Target, a DUF2783 domain-containing protein from Cyanobacteriota: MTTQAQISPQTDAYYSLIDQLLQCPSGSEPELLNQHRDLLDLQFVQTLLQVAAMLAHQDQQEASQFLVFIARELAQQLKASAQAVTNAE
Starting binder, a nanobody: QVQLVESGGGLVQTGGSLRLSCAASGRTISDYIMGWFRQAPGKEREFVSSISKSGSKAFYANSVKGRFTISRDNAKNTVYLQMNSLKAEDTAVYYCAAAENNPGDPGDISGYEYWGQGTQVTVSS

Predicted starting complex, target first:
Amino acid sequence: MTTQAQISPQTDAYYSLIDQLLQCPSGSEPELLNQHRDLLDLQFVQTLLQVAAMLAHQDQQEASQFLVFIARELAQQLKASAQAVTNAE
Amino acid sequence: QVQLVESGGGLVQTGGSLRLSCAASGRTISDYIMGWFRQAPGKEREFVSSISKSGSKAFYANSVKGRFTISRDNAKNTVYLQMNSLKAEDTAVYYCAAAENNPGDPGDISGYEYWGQGTQVTVSS
């Protein structure tokens, strides 16, 4: 099928990291995320939530919950960093 | 319906270890996501760790990753929190909690319907 939209290198990197998160041993997630810190932005949080929604629709509740948890933790970290910069100014 | 009782808290020195237990009664924990939360003086209750109904996935707050381990023993109807390399900032009342309605976010406190009374953990230098 040749109608697939062109995927940007960053979008492909997001999906690759999500696949690794889903397959990595429980407890290895912090190290994996730390290796890819340059990808941990708001767009990645949104991508996590989109994939989690698809997994929930496919009745893969535990995998969905896992991605939602990571998205929440990253969103909190991004919010905390933004607030720290604001308060320092 | 499910009743939760924590135990294992106490006074420990920095770098030490404690194992918390949460004994459940009334219902089997196999139907619940089980979690640990904590509340330090002057702070809101915060997520520490939780474990999926199947036990296949465990979730940890960043502040405890690598130091704390959650586990469940459905045969004993009990959940554990092994706490290693304890720090002063780990001082809090620790609460066991259970979520029956499959919450989309296992770290969201609002998804936990049943709570224990708490057990005090104090880490001193």

Where on the target does the comparison take place? The site is mostly helical. L21, L22 and E29 sit in helices near the start of the chain, with C24, P25 and S26 in a loop between them. Q61, E62, Q65, F66, V68, F69, R72 and E73 lie on helical stretches further along. The surface is mixed: greasy side chains such as F66, V68 and F69 sit among acidic E29, E62 and E73 and basic R72.

How should the answers below be read? No laboratory test stands behind them: the structures and the effects on binding are all computed, so every verdict is a prediction. Each candidate is compared with the parent sequence, meaning the best design so far, and replaces it only if it is predicted to bind better. The starting nanobody is the first parent, and the model finds no placement for it on the target that can be trusted. Residues are numbered straight along each chain, not by an antibody scheme.

## G to T at position 107

In terms of predicted binding, is the G to T variant at position 107 an improvement or a regression over the parent sequence? A regression, and a plain one, so the parent stays. Position 107 is in CDR3, the binder's third variable loop. Neither the parent's G107 nor the new T107 has a reliable modelled position, so no contact can explain the result. Threonine is bulkier than glycine, and that added size may be unwelcome here.

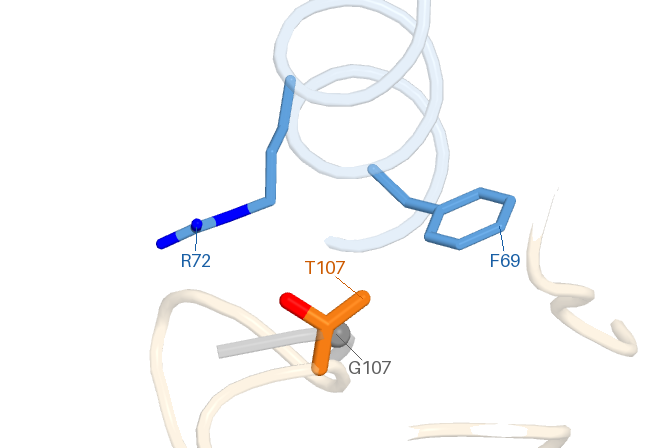
Close-up of G to T at position 107, with the old side chain in gray, the new one in orange and target residues F69 and R72 in blue. Here and below, any dashes link polar atoms that lie close in one sampled model; the description keeps to bonds found in a majority of the models.

## N to Y at position 102

How should N to Y at position 102 be labelled for predicted binding: gain, loss or neutral? Loss, of plain size; the parent sequence is kept. This is another CDR3 position. The mutation trades a modest, polar amide side chain for a large aromatic one, and that bulk may not suit the loop. This is only an inference, because neither residue has a dependable set of contacts.

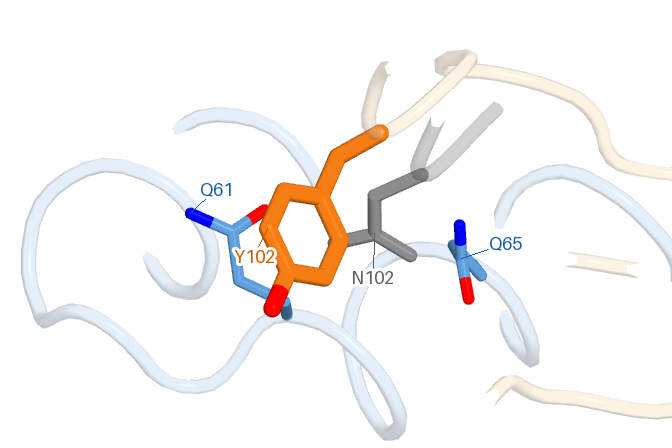
Close-up of N to Y at position 102, with target residues Q61 and Q65 drawn.

## P to Y at position 106

Is the P to Y variant at position 106 predicted to be an improvement on the parent sequence? No, a step backward, and the parent is retained. Position 106 also belongs to CDR3. Tyrosine is much larger than proline, which may make it harder to accommodate. The model places neither version with confidence, so the contacts offer no support either way.

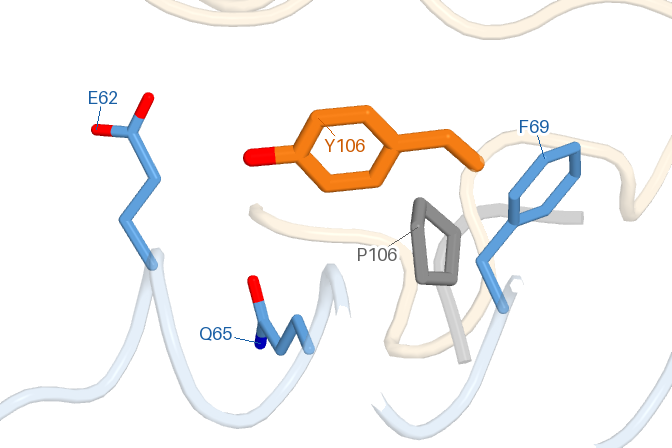
Close-up of P to Y at position 106, with target residues E62, Q65 and F69 drawn.

## S to H at 54, F to I at 59, P to Q at 103

Would this trio of mutations, two in CDR2 and one in CDR3, impair recognition of the target? Yes, recognition is predicted to be impaired, and the candidate is set aside. Position 54 gains a larger ring, position 59 loses an aromatic one, and position 103 becomes more polar. Because all three change at once, the blame cannot be assigned to any of them. No trustworthy contacts exist before or after to help.

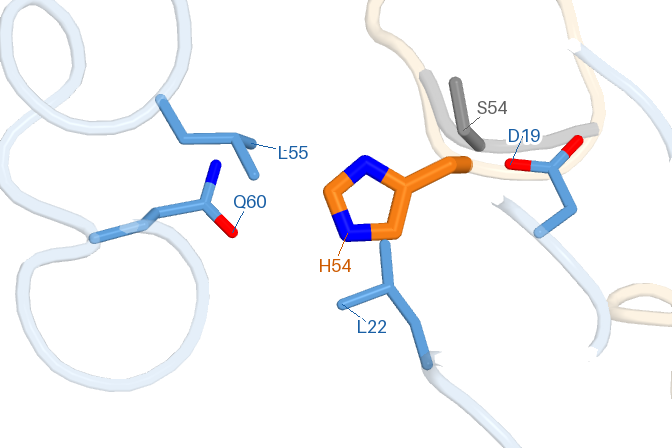
Close-up of S to H at position 54, with the old binder laid onto the new pose and target residues D19, L22, L55 and Q60 drawn.

## F to T at position 59

Is the F to T variant at position 59 a stronger predicted binder than the parent sequence? No, weaker, so the parent sequence remains. This CDR2 residue is now changed by itself. Threonine is smaller and more polar than phenylalanine, so it probably has less greasy surface to offer a partner. Which partner that might be is unclear, since neither side chain has a confident placement.

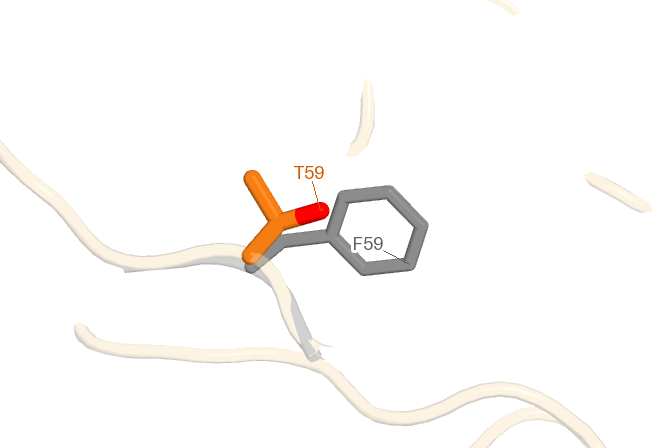
Close-up of F to T at position 59, with the old binder laid onto the new pose and no target residue close enough to be drawn.

## F to N at position 59

Does F to N make this nanobody a better binder, as far as the model can tell? No, a worse one, and it is not carried forward. Asparagine, like threonine, is smaller and more polar than the phenylalanine it replaces. The same loss of hydrophobic surface may be at work, though again no reliable contact is seen in either version.

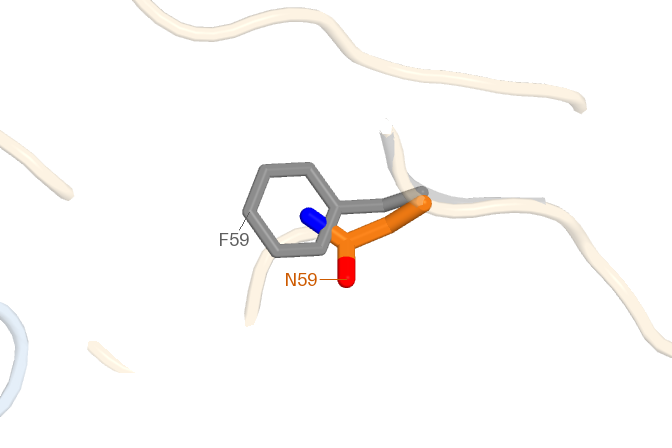
Close-up of F to N at position 59, with the old binder laid onto the new pose and no target residue close enough to be drawn.

## P to L at position 106

In terms of predicted binding, is P to L at position 106 an improvement or a regression? A regression, so the parent keeps its proline. Leucine is hydrophobic, so a lack of greasy character is an unlikely cause. It is, however, larger than proline, as tyrosine is, and size may be the problem they share. The modelled poses are too uncertain to check this.

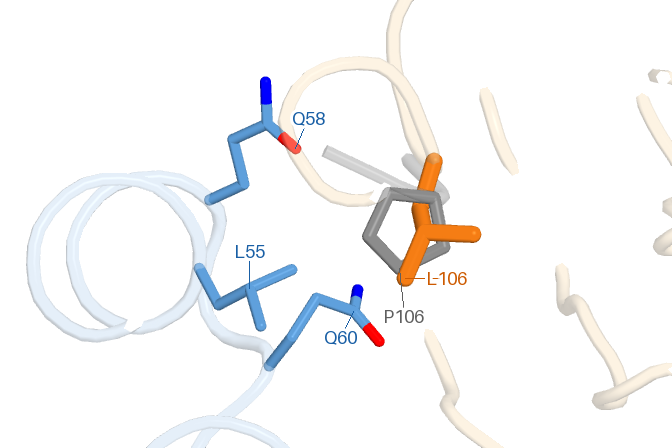
Close-up of P to L at position 106, with the old binder laid onto the new pose and target residues L55, Q58 and Q60 drawn.

## G to R at position 107

Gain, loss or neutral: which label fits the predicted effect of G to R at position 107? Loss, and the parent sequence stands. Arginine brings a long side chain and a positive charge to a position that had no side chain at all. As with threonine here, the extra size may be the difficulty. No dependable contacts are available to confirm it.

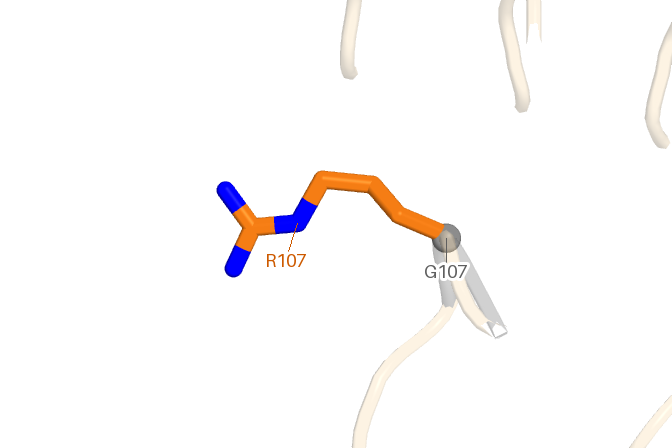
Close-up of G to R at position 107, with the old binder laid onto the new pose and no target residue close enough to be drawn.

## K to L at position 57

Is K to L at position 57 predicted to be an improvement on the parent sequence? No, roughly equal, and the parent is kept. The mutation removes a positive charge from CDR2 and puts a hydrophobic side chain in its place. That is a large chemical change with almost no predicted consequence. With no trusted contacts for either residue, the model doesn't show why.

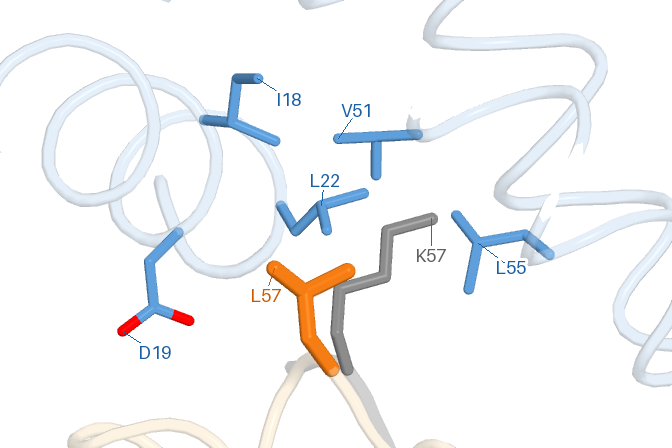
Close-up of K to L at position 57, with the old binder laid onto the new pose and target residues I18, D19, L22, V51 and L55 drawn.

## S to L at position 52

Would S to L at position 52 impair recognition of the target? No, recognition is predicted to improve, and this candidate becomes the new parent sequence. S52, in CDR2, had no reliable contacts. L52 now has a confident placement, lying against the target's E62 and Q65. Leucine is larger and greasier than serine, so it can probably bury more surface against the carbon-rich parts of those two side chains.

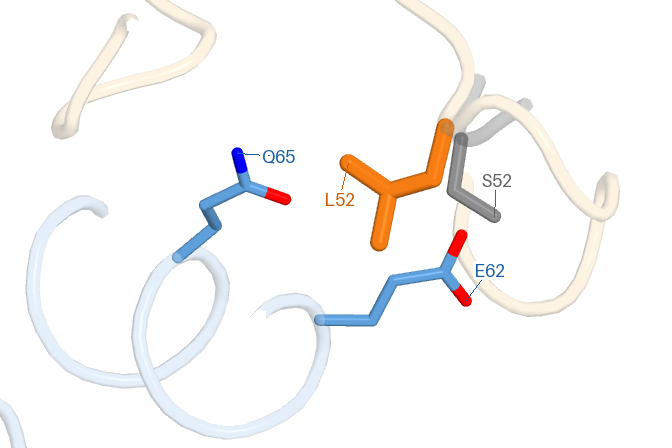
Close-up of S to L at position 52, with target residues E62 and Q65 drawn.

## F to W at position 59

On the parent that now carries L52, is the F to W variant a stronger predicted binder? No, far weaker, and F59 stays. In this parent, F59 nestles against two target phenylalanines, F66 and F69. With W59 the confident placement is gone. Tryptophan is aromatic too, so an aromatic ring alone is not enough; its greater bulk may be what the site cannot take.

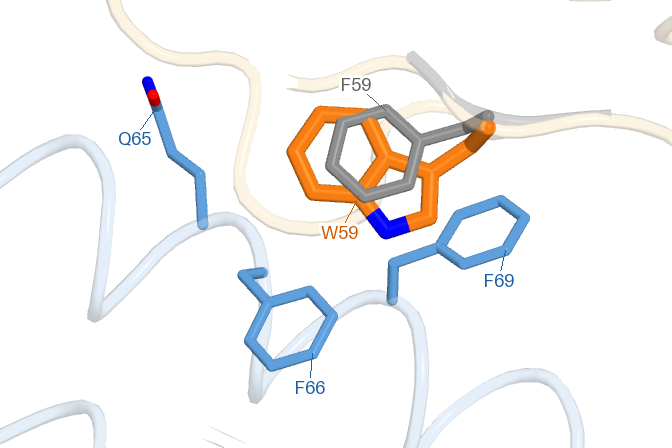
Close-up of F to W at position 59, with the variant laid onto the earlier design's pose and target residues Q65, F66 and F69 drawn.

## P to L at position 106, on the L52 parent

Does P to L make the current parent a better predicted binder? No, a much worse one, so it is dropped. The proline now has a visible role, resting against Q65 and F69 of the target. The leucine version has no trustworthy placement, and those contacts go with it. Leucine's larger size remains a plausible reason, in line with the earlier results at this position.

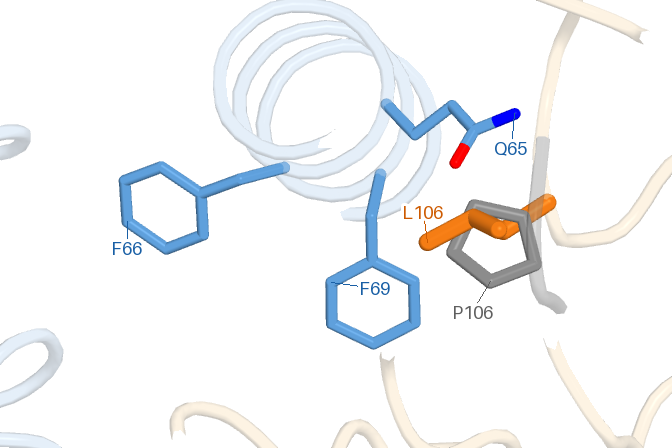
Close-up of P to L at position 106, with target residues Q65, F66 and F69 drawn.

## S to G at position 54

In terms of predicted binding, is S to G at position 54 an improvement or a regression? A regression, of plain size, and the parent sequence is unchanged. In the parent, S54 reaches the target's E62 twice: one hydrogen bond comes from its backbone and another from its side chain. Glycine has no side chain to make the second, which probably contributes to the loss. The variant has no confident pose, so the fate of the backbone bond is unknown.

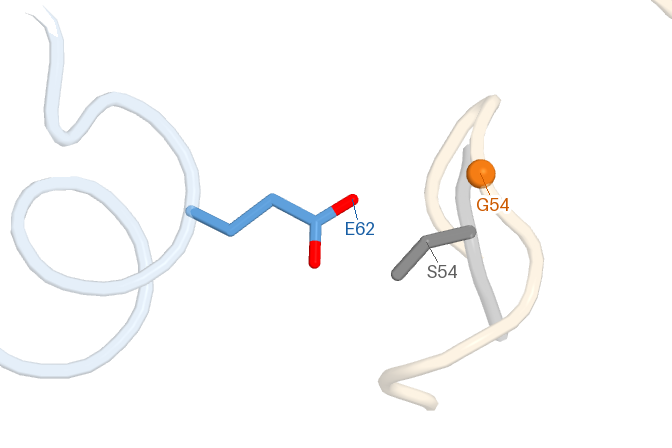
Close-up of S to G at position 54, with target residue E62 drawn.

## G to I at position 107

What label suits the predicted effect of G to I at position 107: gain, loss or neutral? Loss, and a large one; the glycine is retained. G107 makes only light contact with the target's F69 and R72, which suggests a close approach with little surface shared. Isoleucine is far bulkier and may not fit there, in keeping with the threonine and arginine results. Its own placement cannot be trusted.

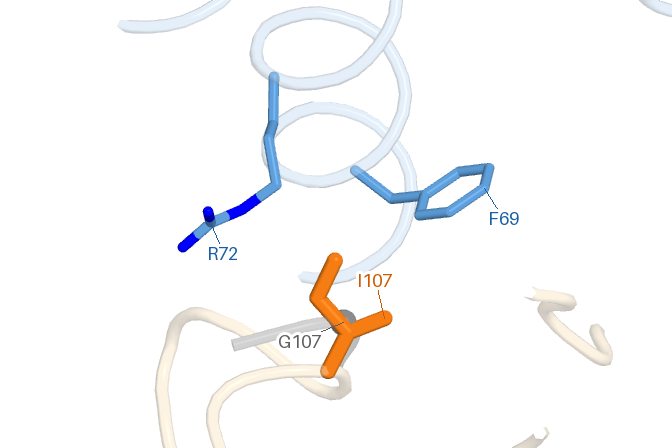
Close-up of G to I at position 107, with target residues F69 and R72 drawn.

## F to W at 59, P to F at 106, D to S at 108

Is this triple variant predicted to be an improvement on the parent sequence? No, a long step backward, and the parent carries on. Three sets of contacts lose their confident placement: F59 with F66 and F69, P106 with Q65 and F69, and the slight touch of D108 on R72. F to W is already strongly unfavorable alone on this same parent, so it may account for much of the drop. What the other two mutations add cannot be separated.

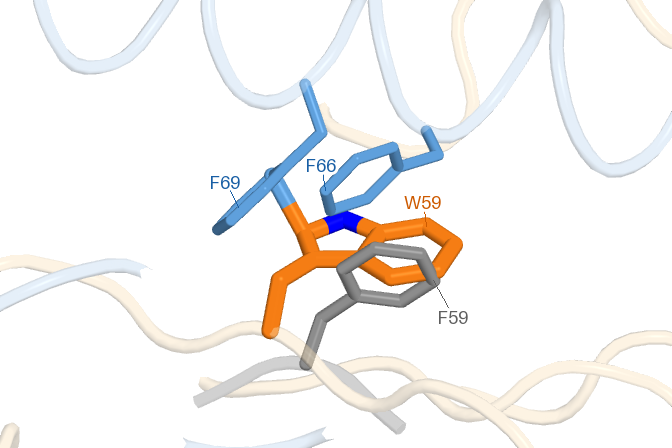
Close-up of F to W at position 59 in the triple variant, with target residues F66 and F69 drawn.

## K to R at position 57

Would K to R at position 57 impair recognition of the target? No, recognition is predicted to improve greatly, and R57 enters the parent sequence. K57 already forms a salt bridge with the target's E29 and lies against F66. R57 keeps both, and adds side-chain hydrogen bonds to the backbone of L21, L22 and C24 along with contact against S26. Arginine holds the same positive charge but can form more hydrogen bonds than lysine, which probably explains the gain.

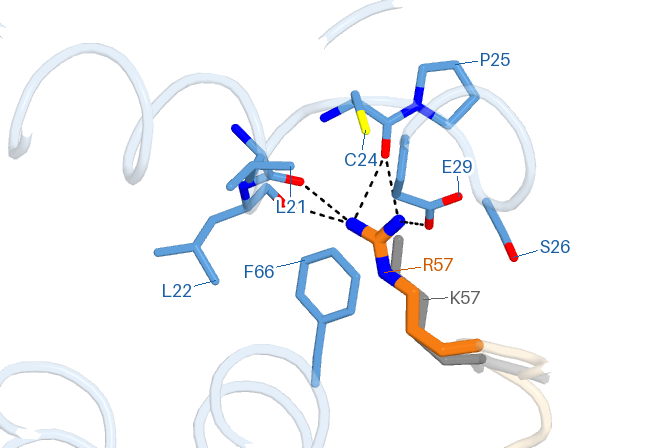
Close-up of K to R at position 57, with target residues L21, L22, C24, P25, S26, E29 and F66 drawn.

## P to T at 103, G to T at 104, G to A at 107

Is this CDR3 triple variant a stronger predicted binder than the parent sequence? Yes, stronger by a plain margin, and it becomes the new parent. Position 103 keeps its backbone hydrogen bond to Q65. T104 settles against V68, where G104 only grazed Q65 and V68. A107 makes fuller contact with F69 and R72 than glycine did.

Nearby, N101 gains backbone hydrogen bonds to Q61 and Q65, while N102 loses its hydrogen bond to Q65 and P106 its contact with F69. Small side chains in place of glycine may add useful surface, but the three mutations arrive together and none can claim the gain.

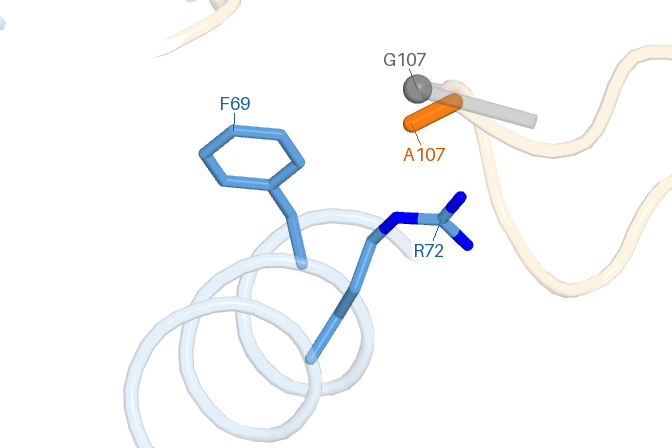
Close-up of G to A at position 107, with target residues F69 and R72 drawn.

## The best design

Which sequence is the overall best? It is the last parent, which carries L52, R57, T103, T104 and A107, and is predicted to bind far better than the starting nanobody.

Final binder: QVQLVESGGGLVQTGGSLRLSCAASGRTISDYIMGWFRQAPGKEREFVSSILKSGSRAFYANSVKGRFTISRDNAKNTVYLQMNSLKAEDTAVYYCAAAENNTTDPADISGYEYWGQGTQVTVSS

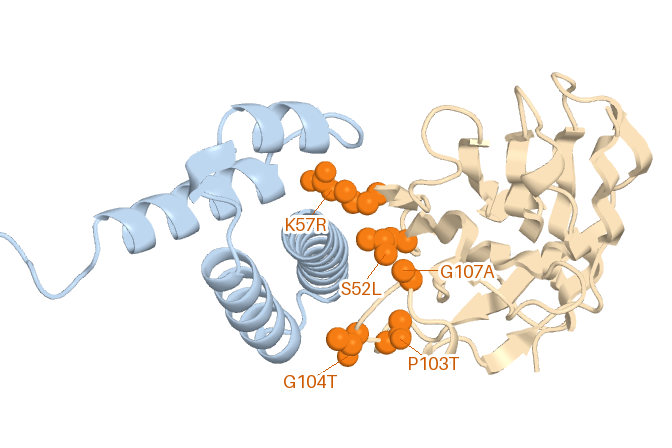
The whole final complex, with the target in pale blue, the binder in pale orange and the side chains that differ from the start as orange spheres.

## What this target wants from a binder

Which positions carry the predicted interface? CDR2 and CDR3 do most of the work. In CDR2, L52 covers E62 and Q65, while K53, S54 and S56 all hydrogen-bond to E62. R57 holds E29 and the nearby loop, and F59 meets F66 and F69. In CDR3, N101 and T103 use their backbones to reach Q65, and N101 also reaches Q61. T104 and D105 lie against V68, and D105 pairs its negative charge with R72. P106 rests on Q65, and A107 on F69 and R72. The framework helps through F47 against F69 and K65 in a salt bridge with E73.

What kind of side chain do the predictions favor at each tested position? At 52, a greasy one of leucine's size, though only leucine was tried. At 57, arginine, whose charge suits E29 and whose hydrogen bonds suit the exposed backbone nearby. Leucine there was neutral, but only on the starting sequence, which had no trusted pose. At 54, serine beats glycine; histidine was tested only alongside other changes. Small threonines at 103 and 104 look promising, but only as part of a trio.

What do the predictions advise against? Replacing F59: threonine, asparagine and tryptophan each lose alone, and isoleucine loses in a group, so neither a smaller side chain nor a bulkier aromatic one does the job. Replacing P106: tyrosine and leucine lose alone, and phenylalanine in a group. Putting bulk at 107: threonine, arginine and isoleucine all lose, while alanine appears in the best design without having been tested alone. Tyrosine at 102 also loses, though the reason is unclear, since N102's own hydrogen bond is absent from the best design.

What is the general lesson? For this site, the predictions favor a snug greasy patch around F66, V68 and F69, framed by charges and hydrogen bonds that answer E29, E62, R72 and E73, with small residues where CDR3 comes close.